Mutating an antibody Fv against a YCII-related domain-containing protein

The surface this Fv covers on its target, a bacterial YCII-related domain-containing protein, is mostly one face of a helix. Lysines sit at one end, alanines and leucines run along the middle, and a glutamate lies just past the other end. A loop arginine and the C-terminal tail complete the patch.

Target: MLYIIYQEDRDEGAAEIRKQIKPAHLAYLASFESKLVLGGALLAEDGVKRTGSVLILNMGSLAEAEAFSRDEPFRKAGLFKSVKISHMRRGQWNPAAAPATAEGN

Starting Fv: VH: QITLKESGPTLVKPTQTLTLTCTFSGFSLSTANMRVSWIRQPPGKALEWLASIDYDDDKNNNPSLKSRLTVTKDTSKNQVVLTMTNMDPVDTATYYCARSNNILLRPGALDIWGQGTLVTVSS VL: DIQMTQSPSSLSTSVGDRVTITCRASQDVKFVVAWYQQKPGKAPKLLIYAAKRLQSGVASRFSGSGSGTDFTFTISSLQPEDVATYFCQQQYSHSYTFGQGTKLEIK

In silico complex, binder last:
Amino acid sequence: MLYIIYQEDRDEGAAEIRKQIKPAHLAYLASFESKLVLGGALLAEDGVKRTGSVLILNMGSLAEAEAFSRDEPFRKAGLFKSVKISHMRRGQWNPAAAPATAEGN
Amino acid sequence: QITLKESGPTLVKPTQTLTLTCTFSGFSLSTANMRVSWIRQPPGKALEWLASIDYDDDKNNNPSLKSRLTVTKDTSKNQVVLTMTNMDPVDTATYYCARSNNILLRPGALDIWGQGTLVTVSS
Amino acid sequence: DIQMTQSPSSLSTSVGDRVTITCRASQDVKFVVAWYQQKPGKAPKLLIYAAKRLQSGVASRFSGSGSGTDFTFTISSLQPEDVATYFCQQQYSHSYTFGQGTKLEIK
Repeated sequence: MLYIIYQEDRDEGAAEIRKQIKPAHLAYLASFESKLVLGGALLAEDGVKRTGSVLILNMGSLAEAEAFSRDEPFRKAGLFKSVKISHMRRGQWNPAAAPATAEGN
Repeated sequence: QITLKESGPTLVKPTQTLTLTCTFSGFSLSTANMRVSWIRQPPGKALEWLASIDYDDDKNNNPSLKSRLTVTKDTSKNQVVLTMTNMDPVDTATYYCARSNNILLRPGALDIWGQGTLVTVSS
Repeated sequence: DIQMTQSPSSLSTSVGDRVTITCRASQDVKFVVAWYQQKPGKAPKLLIYAAKRLQSGVASRFSGSGSGTDFTFTISSLQPEDVATYFCQQQYSHSYTFGQGTKLEIK
């Protein structure tokens, strides 16, 4: 079953936490390679400053998605001021519309 | 085809500042998770990572050398520049630039290397 | 910094033999370890990433295993062209540290 995790960064100190915790975060995501459908940063209008992140996961239940989120290194370090997890269904699917650049340009 | 090439002086005097340029083609630092690193190897010795910079301007310097190292990029020119201050004969080494793609399944692996450039530090 | 301690420093063995090289991290690096081959006068070549994954174009006789602090690199049947120095590297921390290397020779 698919779950979206939408996360917003804390107002202050987020950049320092992201830099400190980034290696652990990437290793954590890689350990879920068979379940991670999409992951990416939310960006401010300047296209540079991170304001949060989005994950789409294929999990067996909401409880599994919540356990993943609870144990995730950025979250454990206090990076996020809010975390929302929703059950979802894949409707439209067109990854070819997102070219090689990170922002789809 | 992906290539990287190191350029700069091959002979530097003690106390001078070394500036090396990595020019690459076949990828861009505008692409997500792309990272370029500098590594050196003294003759007959182990590899030592120096610094890195990624698509997101995330910079890291080897903490044993961090005050001596500056890494910058020019994404439009496909270049990364390493500056290393106060050179000493012990800094004589082959200097490499290499790229990694930090996408989920390949965290940090340096998959493409430049040929390297020998920098000799002597009077 | 995370130290990577590689063993042995040198190894001499015969064509067709199984070769094992180990690397120990001073702290938990999960599975974020790579293995490189370096021949004299050349840049290192990536063989293994994420502890166990074979880089594209690398011969299947090369393999890796381990997690946490203890990692193993294996050549299942040594070939003459495998004479080189081998390095492990952790990529878990901000500072990507290499092992000191293992020089592999054929006796």

The structures here are modeled, so read every contact and binding effect as a prediction rather than a measurement. Binder residues are labeled heavy or light and numbered sequentially along each chain, not by an antibody scheme. The parent is the best design so far.

1. Light F31P replaces a CDR-L1 phenylalanine that rests against target A27, A30 and S31. The model says this weakens the interface, and the starting Fv remains the parent. The variant has no reliable placement on the target. Small helix side chains leave room for a broad aromatic ring, and proline probably gives up that coverage while constraining the loop.

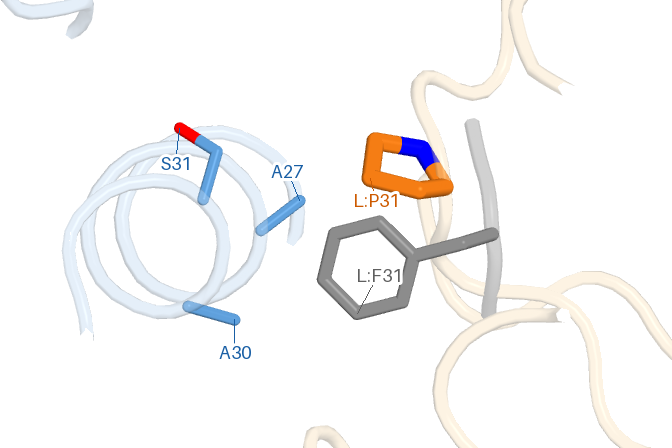
Light F31P beside target A27, A30 and S31, with the old side chain in gray, the new one in orange and target residues in blue. Each close-up shows one of several predicted models, with close polar atoms joined by dashes; the text counts only contacts that most of the models share.

2. Light R53K changes the CDR-L2 arginine that forms a salt bridge with target E33. With the lysine present, predicted binding appears about the same, and the parent stays. The lysine makes no lasting contact with the target, which suggests that the original salt bridge contributes little.

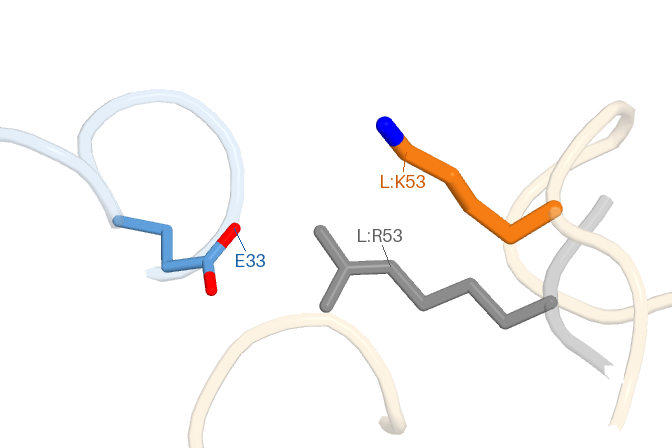
Light R53K near target E33.

3. Heavy R35W, heavy L104Y and light H94Y come together. In the parent, heavy R35 sits near the like charge of target K22, and heavy L104 touches target L29, A30, E33 and L36. Light H94 lies against target P23 and hydrogen bonds to the backbone of target K19 and Q20. On this prediction, the set would make binding far weaker, so it is dropped. No dependable complex emerges. The bulky rings may crowd the helix, but none can be singled out.

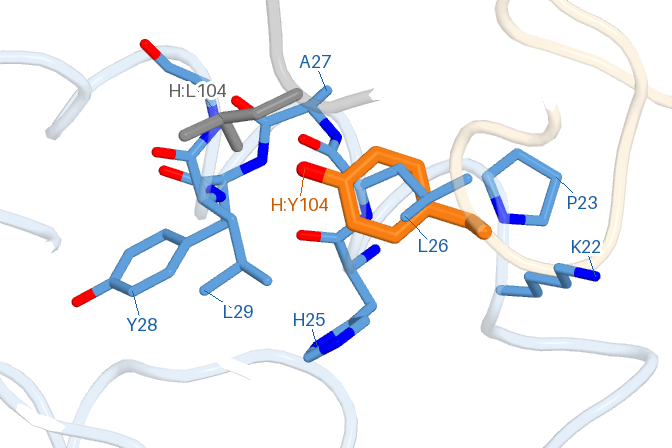
Heavy L104Y laid onto the parent's pose, with target helix residues including L26, L29 and A30.

4. Heavy D56E lengthens a CDR-H2 acid that pairs with target R50. Compared with the parent, the predicted outcome is a gain, and this design becomes the parent. The glutamate forms salt bridges with both target K22 and R50, probably because the extra methylene brings its charge within reach of each. The gain comes even though heavy Y55 loses its hydrogen bond to target R50 and light F31 loses touch with target S31.

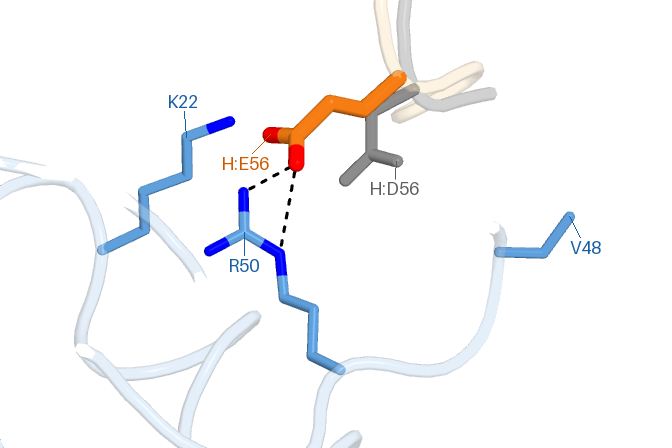
Heavy D56E with target K22, V48 and R50.

5. Heavy N60Y, heavy N102D and heavy L105I alter CDR-H2 and CDR-H3. Beforehand, heavy N60 hydrogen bonds to target K19, heavy N102 has no consistent partner, and heavy L105 touches target A30 and E33. The computed binding result is a large gain over the parent, and all three are carried forward. The tyrosine lies against target K19 and hydrogen bonds to its backbone, the aspartate touches target L26, and the isoleucine stays on target E33. Nearby, heavy D58 trades its salt bridge with target K19 for one with target R50, and heavy R35 is no longer close to target K22. Heavy P107 also meets target A30, and light H94 gains a hydrogen bond to target Q20. Better packing and charge pairing could both contribute, though no mutation can take the credit alone.

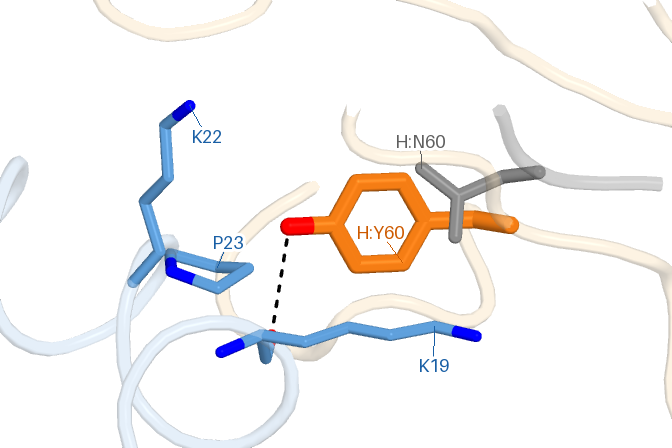
Heavy N60Y with target K19, K22 and P23.

6. Heavy Y55P, heavy D102T and light Y92W replace residues touching, respectively, target A102, target L26, and target A24 and A27. In silico, the combination should lower affinity sharply, and the parent stands. The model cannot settle on a bound arrangement. Proline might distort CDR-H2, or tryptophan might fit poorly against the helix, but these effects cannot be separated.

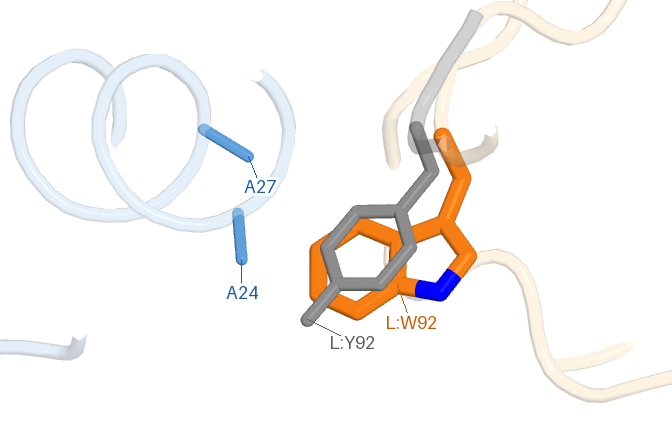
Light Y92W beside target A24 and A27.

7. Heavy E56W, heavy D58Y and heavy Y60D rework CDR-H2, where both acids pair with target K22 and R50 and the tyrosine lies on target K19. The model says this greatly weakens the interface, so none is kept. There is no trustworthy pose to inspect. Removing the carboxylates that face a basic patch is a plausible cost, and an acid at heavy 60 apparently cannot make up for it.

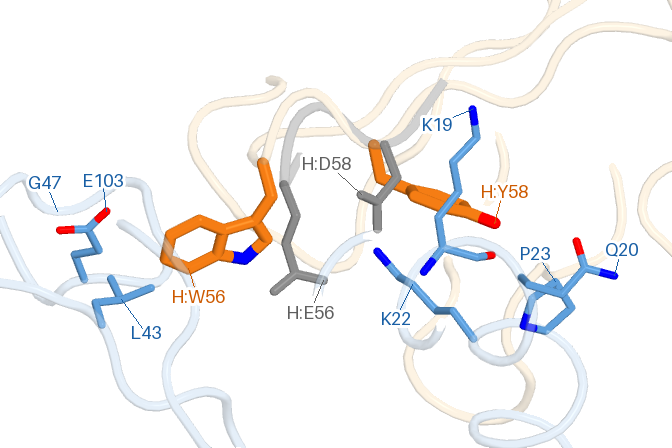
Heavy E56W and D58Y overlaid on the parent's pose, with target residues including K19, Q20, K22 and P23.

8. Heavy D54Y replaces another acid that forms a salt bridge with target K22. In its presence, modeled binding appears much diminished, and the parent is retained. The tyrosine still touches target K22 but cannot balance its charge. Heavy E56 also loses its packing against target R50, and heavy L104 comes away from target A30 and L36. This lysine seems to need a negative partner here, with ring packing a poor substitute.

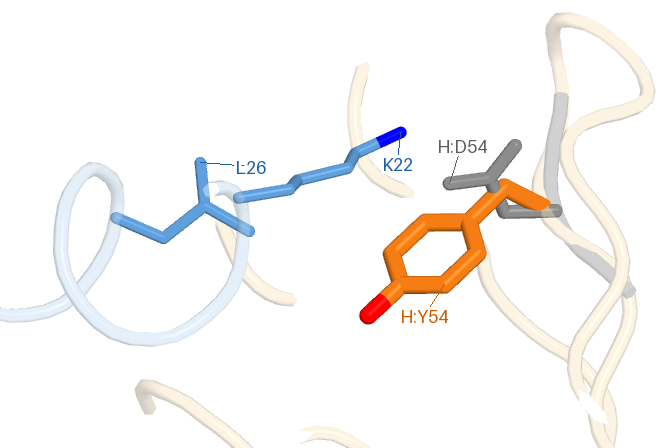
Heavy D54Y with target K22 and L26.

9. Heavy R35G removes a side chain that has no regular target contact in the current parent. On this prediction, binding would be essentially no different, and the arginine stays. Glycine makes no contact either. Heavy L104 loses touch with target A30 and light H94 loses a hydrogen bond to target Q20, apparently at little net cost.

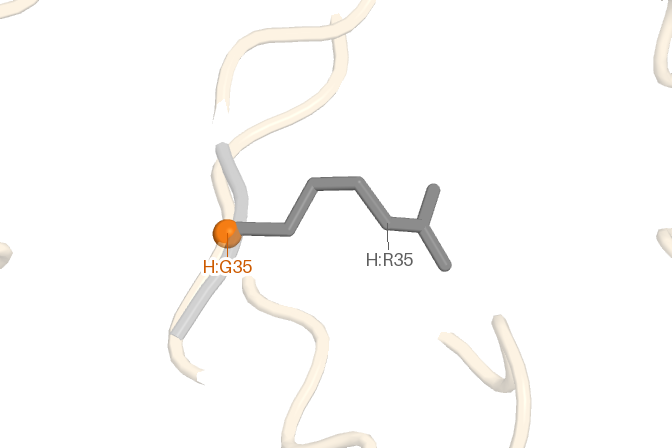
Heavy R35G, with no target residue near enough to draw.

10. Heavy Y55K swaps out the ring that rests on target A102 in the tail. Against the parent, the predicted outcome is a large loss, and the tyrosine is kept. The variant's position on the target is uncertain. The likely trouble is lost tail packing, a positive charge among the acids that engage target K22 and R50, or both.

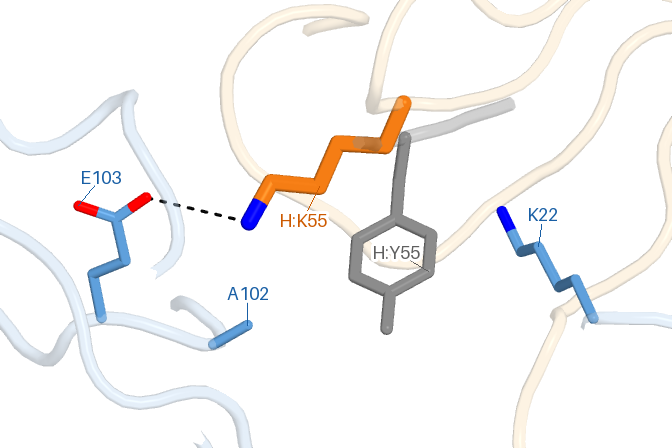
Heavy Y55K with target K22, A102 and E103.

11. Heavy L104R changes the CDR-H3 leucine that sits among target L29, A30, E33 and L36. Computed binding shows a large loss relative to the parent, so the leucine stays. You might expect arginine to pair with target E33, but no convincing complex forms. This largely nonpolar spot probably accommodates a long, charged side chain poorly.

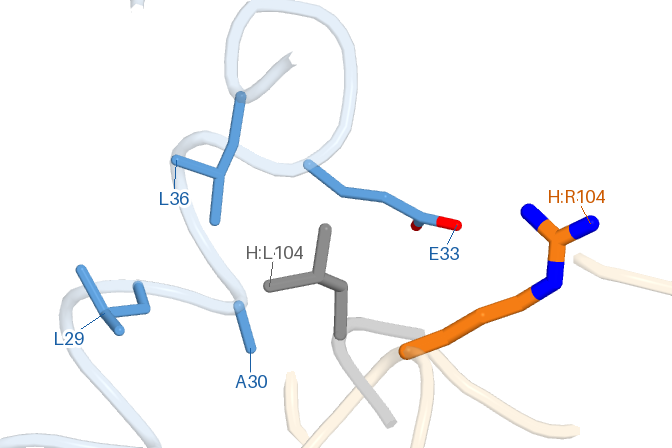
Heavy L104R among target L29, A30, E33 and L36.

12. Heavy E56D restores the starting aspartate, replacing a glutamate that pairs with target K22 and R50 and lies against the latter. In silico, this should lower affinity greatly, and the glutamate remains. No reliable pose is found, although the starting Fv has one with this same aspartate. As in design 4, reach seems to matter, perhaps more so after the rearrangements of design 5.

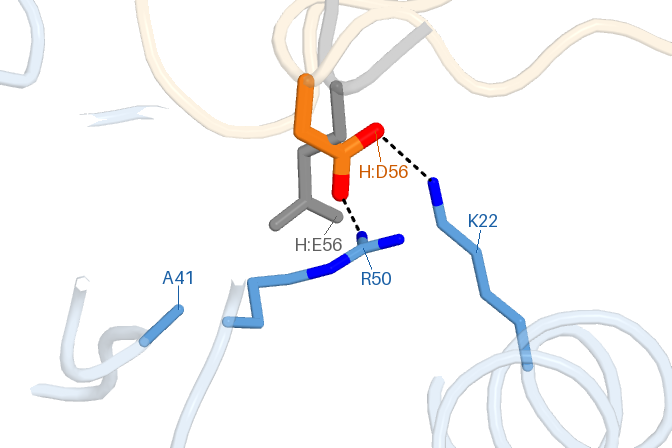
Heavy E56D with target K22, A41 and R50.

13. Light S93M enlarges a CDR-L3 serine that only grazes target P23. The model says the interface becomes far weaker, and the mutation is discarded. The variant cannot be placed with any certainty, and the serine's slight contact does not explain so large an effect. There may be too little room for methionine, or the loop's shape may depend on serine.

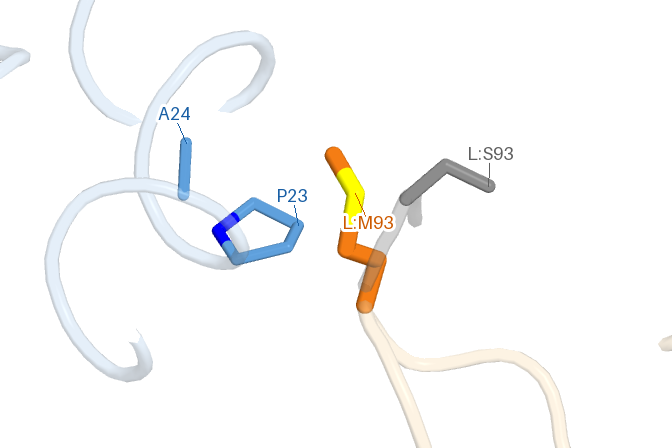
Light S93M near target P23 and A24.

14. Heavy Y55L, heavy D102I and heavy L104I put branched aliphatic side chains at three contact positions. The old residues touch target A102, target L26, and the patch of target L29, A30, E33 and L36, respectively. With these present, predicted binding appears greatly diminished, and the parent is unchanged. No clear binding mode results. Design 10 makes the loss of heavy Y55 a suspect, but leucine is not tested there alone.

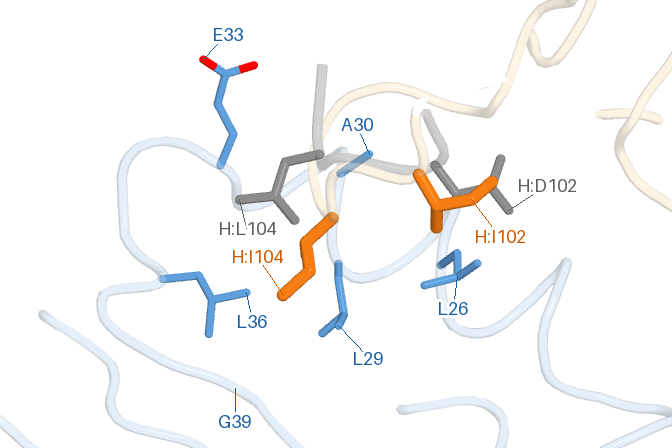
Heavy L104I and D102I placed on the parent's pose, with target residues including L26, L29, A30, E33 and L36.

15. Heavy P107V replaces a CDR-H3 proline that touches target A30. On this prediction, valine would make binding stronger, and this design becomes the parent. The valine sits against target L26, which heavy D102 no longer touches. Heavy L104 gives up target L36, and light H94 loses a hydrogen bond to target Q20. A nonpolar partner plausibly suits target L26 better than an aspartate does, and removing proline may also let the loop adjust.

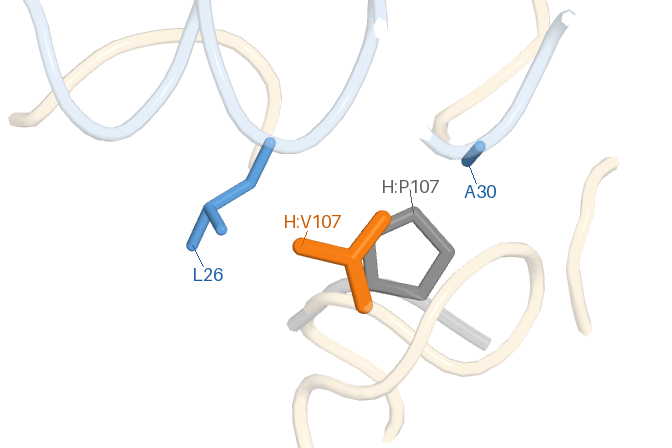
Heavy P107V with target L26 and A30.

16. Heavy Y60D, heavy L104I and heavy I105L replace the tyrosine on target K19 and exchange the two aliphatic residues on target A30 and E33. With the parent as the comparison, the modeled outcome is a large loss, and the set is dropped. The new aspartate forms a salt bridge with target K19, and both CDR-H3 positions keep their partners. However, heavy D58 switches from target R50 to target K19, and heavy E56 stops packing against target R50. The new charge pairs may not repay the lost ring and the looser hold on that arginine.

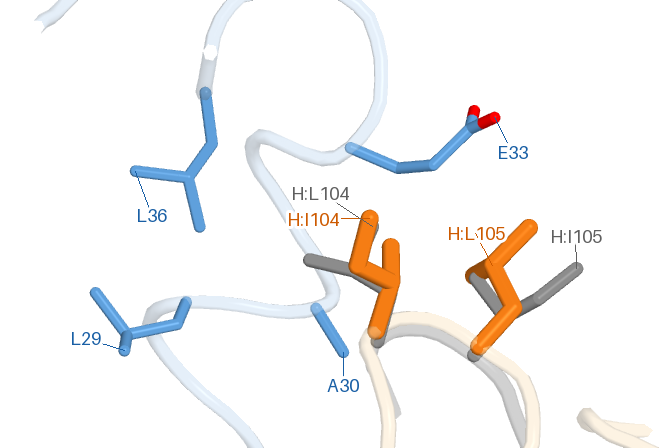
Heavy L104I and I105L with target L29, A30, E33 and L36.

17. Heavy I105L now comes alone, replacing the isoleucine on target A30 and E33. The computed binding result is rough parity with the parent, which stays. Leucine touches the same residues, so either isomer seems to serve. That points to heavy Y60D, heavy L104I or their combination as the cost in design 16, and suggests that heavy L105I is not the main source of the gain in design 5.

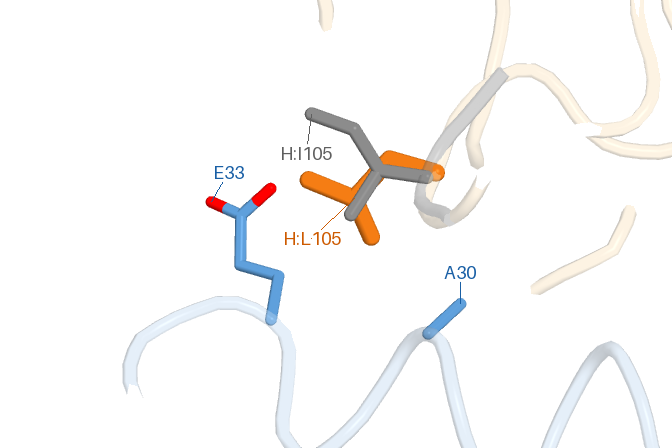
Heavy I105L beside target A30 and E33.

18. Heavy T31D, heavy E56Y and light Y92W are combined. Heavy T31 only brushes target A100 and A102, heavy E56 pairs with target K22 and R50, and light Y92 covers target A24 and A27. In silico, these should lower affinity substantially, and none is adopted. The new tyrosine lies against target A41 and R50 without the salt bridges, the tryptophan keeps the alanine contacts, and the aspartate only grazes target A102. Heavy S30, A32 and Y55 all lose their hold on that tail residue. Lost charge pairing and release of the tail are the likeliest causes.

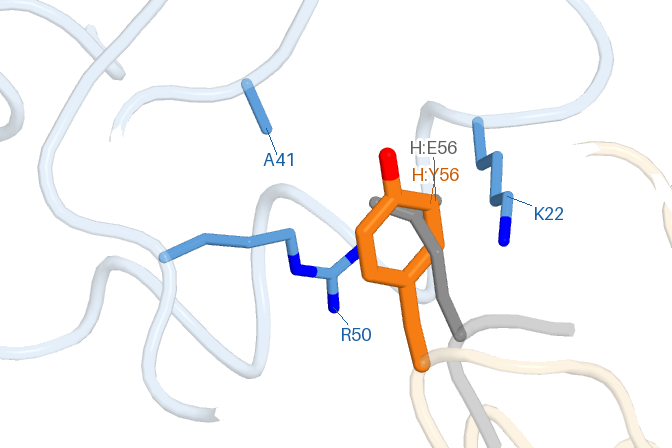
Heavy E56Y with target K22, A41 and R50.

The best overall is design 15, which carries heavy D56E, N60Y, N102D, L105I and P107V with the light chain unchanged. It is predicted to bind far better than the starting Fv, and its interface is modeled with confidence.

Final Fv: VH: QITLKESGPTLVKPTQTLTLTCTFSGFSLSTANMRVSWIRQPPGKALEWLASIDYEDDKYNNPSLKSRLTVTKDTSKNQVVLTMTNMDPVDTATYYCARSNDILIRVGALDIWGQGTLVTVSS VL: DIQMTQSPSSLSTSVGDRVTITCRASQDVKFVVAWYQQKPGKAPKLLIYAAKRLQSGVASRFSGSGSGTDFTFTISSLQPEDVATYFCQQQYSHSYTFGQGTKLEIK

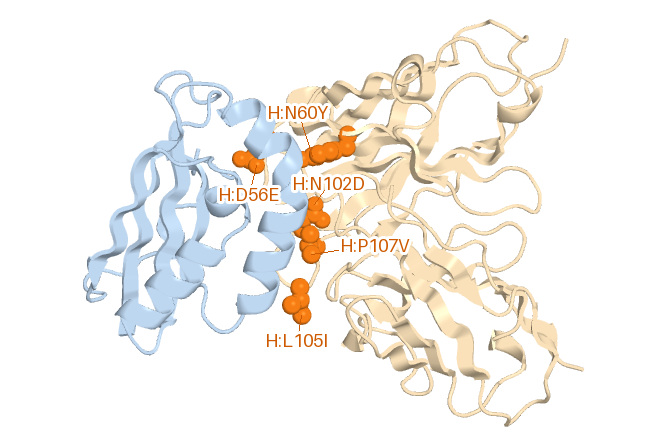
The whole final complex, with the target in pale blue, the binder in pale orange and side chains that differ from the start as orange spheres.

For this target, the predictions favor an acidic CDR-H2 facing target K22 and R50: aspartates at heavy 54 and 58, and the longer glutamate at heavy 56. They favor tyrosines alongside, with heavy Y60 on target K19 and heavy Y55 on target A102, although the evidence for heavy 60 comes only from combined mutations. Heavy A32 and a backbone hydrogen bond from heavy S30 also hold the tail.

Along the helix, the preference is for nonpolar coverage. That means valine at heavy 107 against target L26, with leucine at heavy 104 and either isoleucine or leucine at heavy 105 against target A30 and E33. The rings of light F31 and Y92 cover the helix's small side chains. Heavy 35 and light 53 tolerate the single mutations tried.

The predictions argue against trading the CDR-H2 acids for aromatics, shortening heavy E56, or placing a positive charge at heavy 55 or 104. They also disfavor proline at light 31 and methionine at light 93.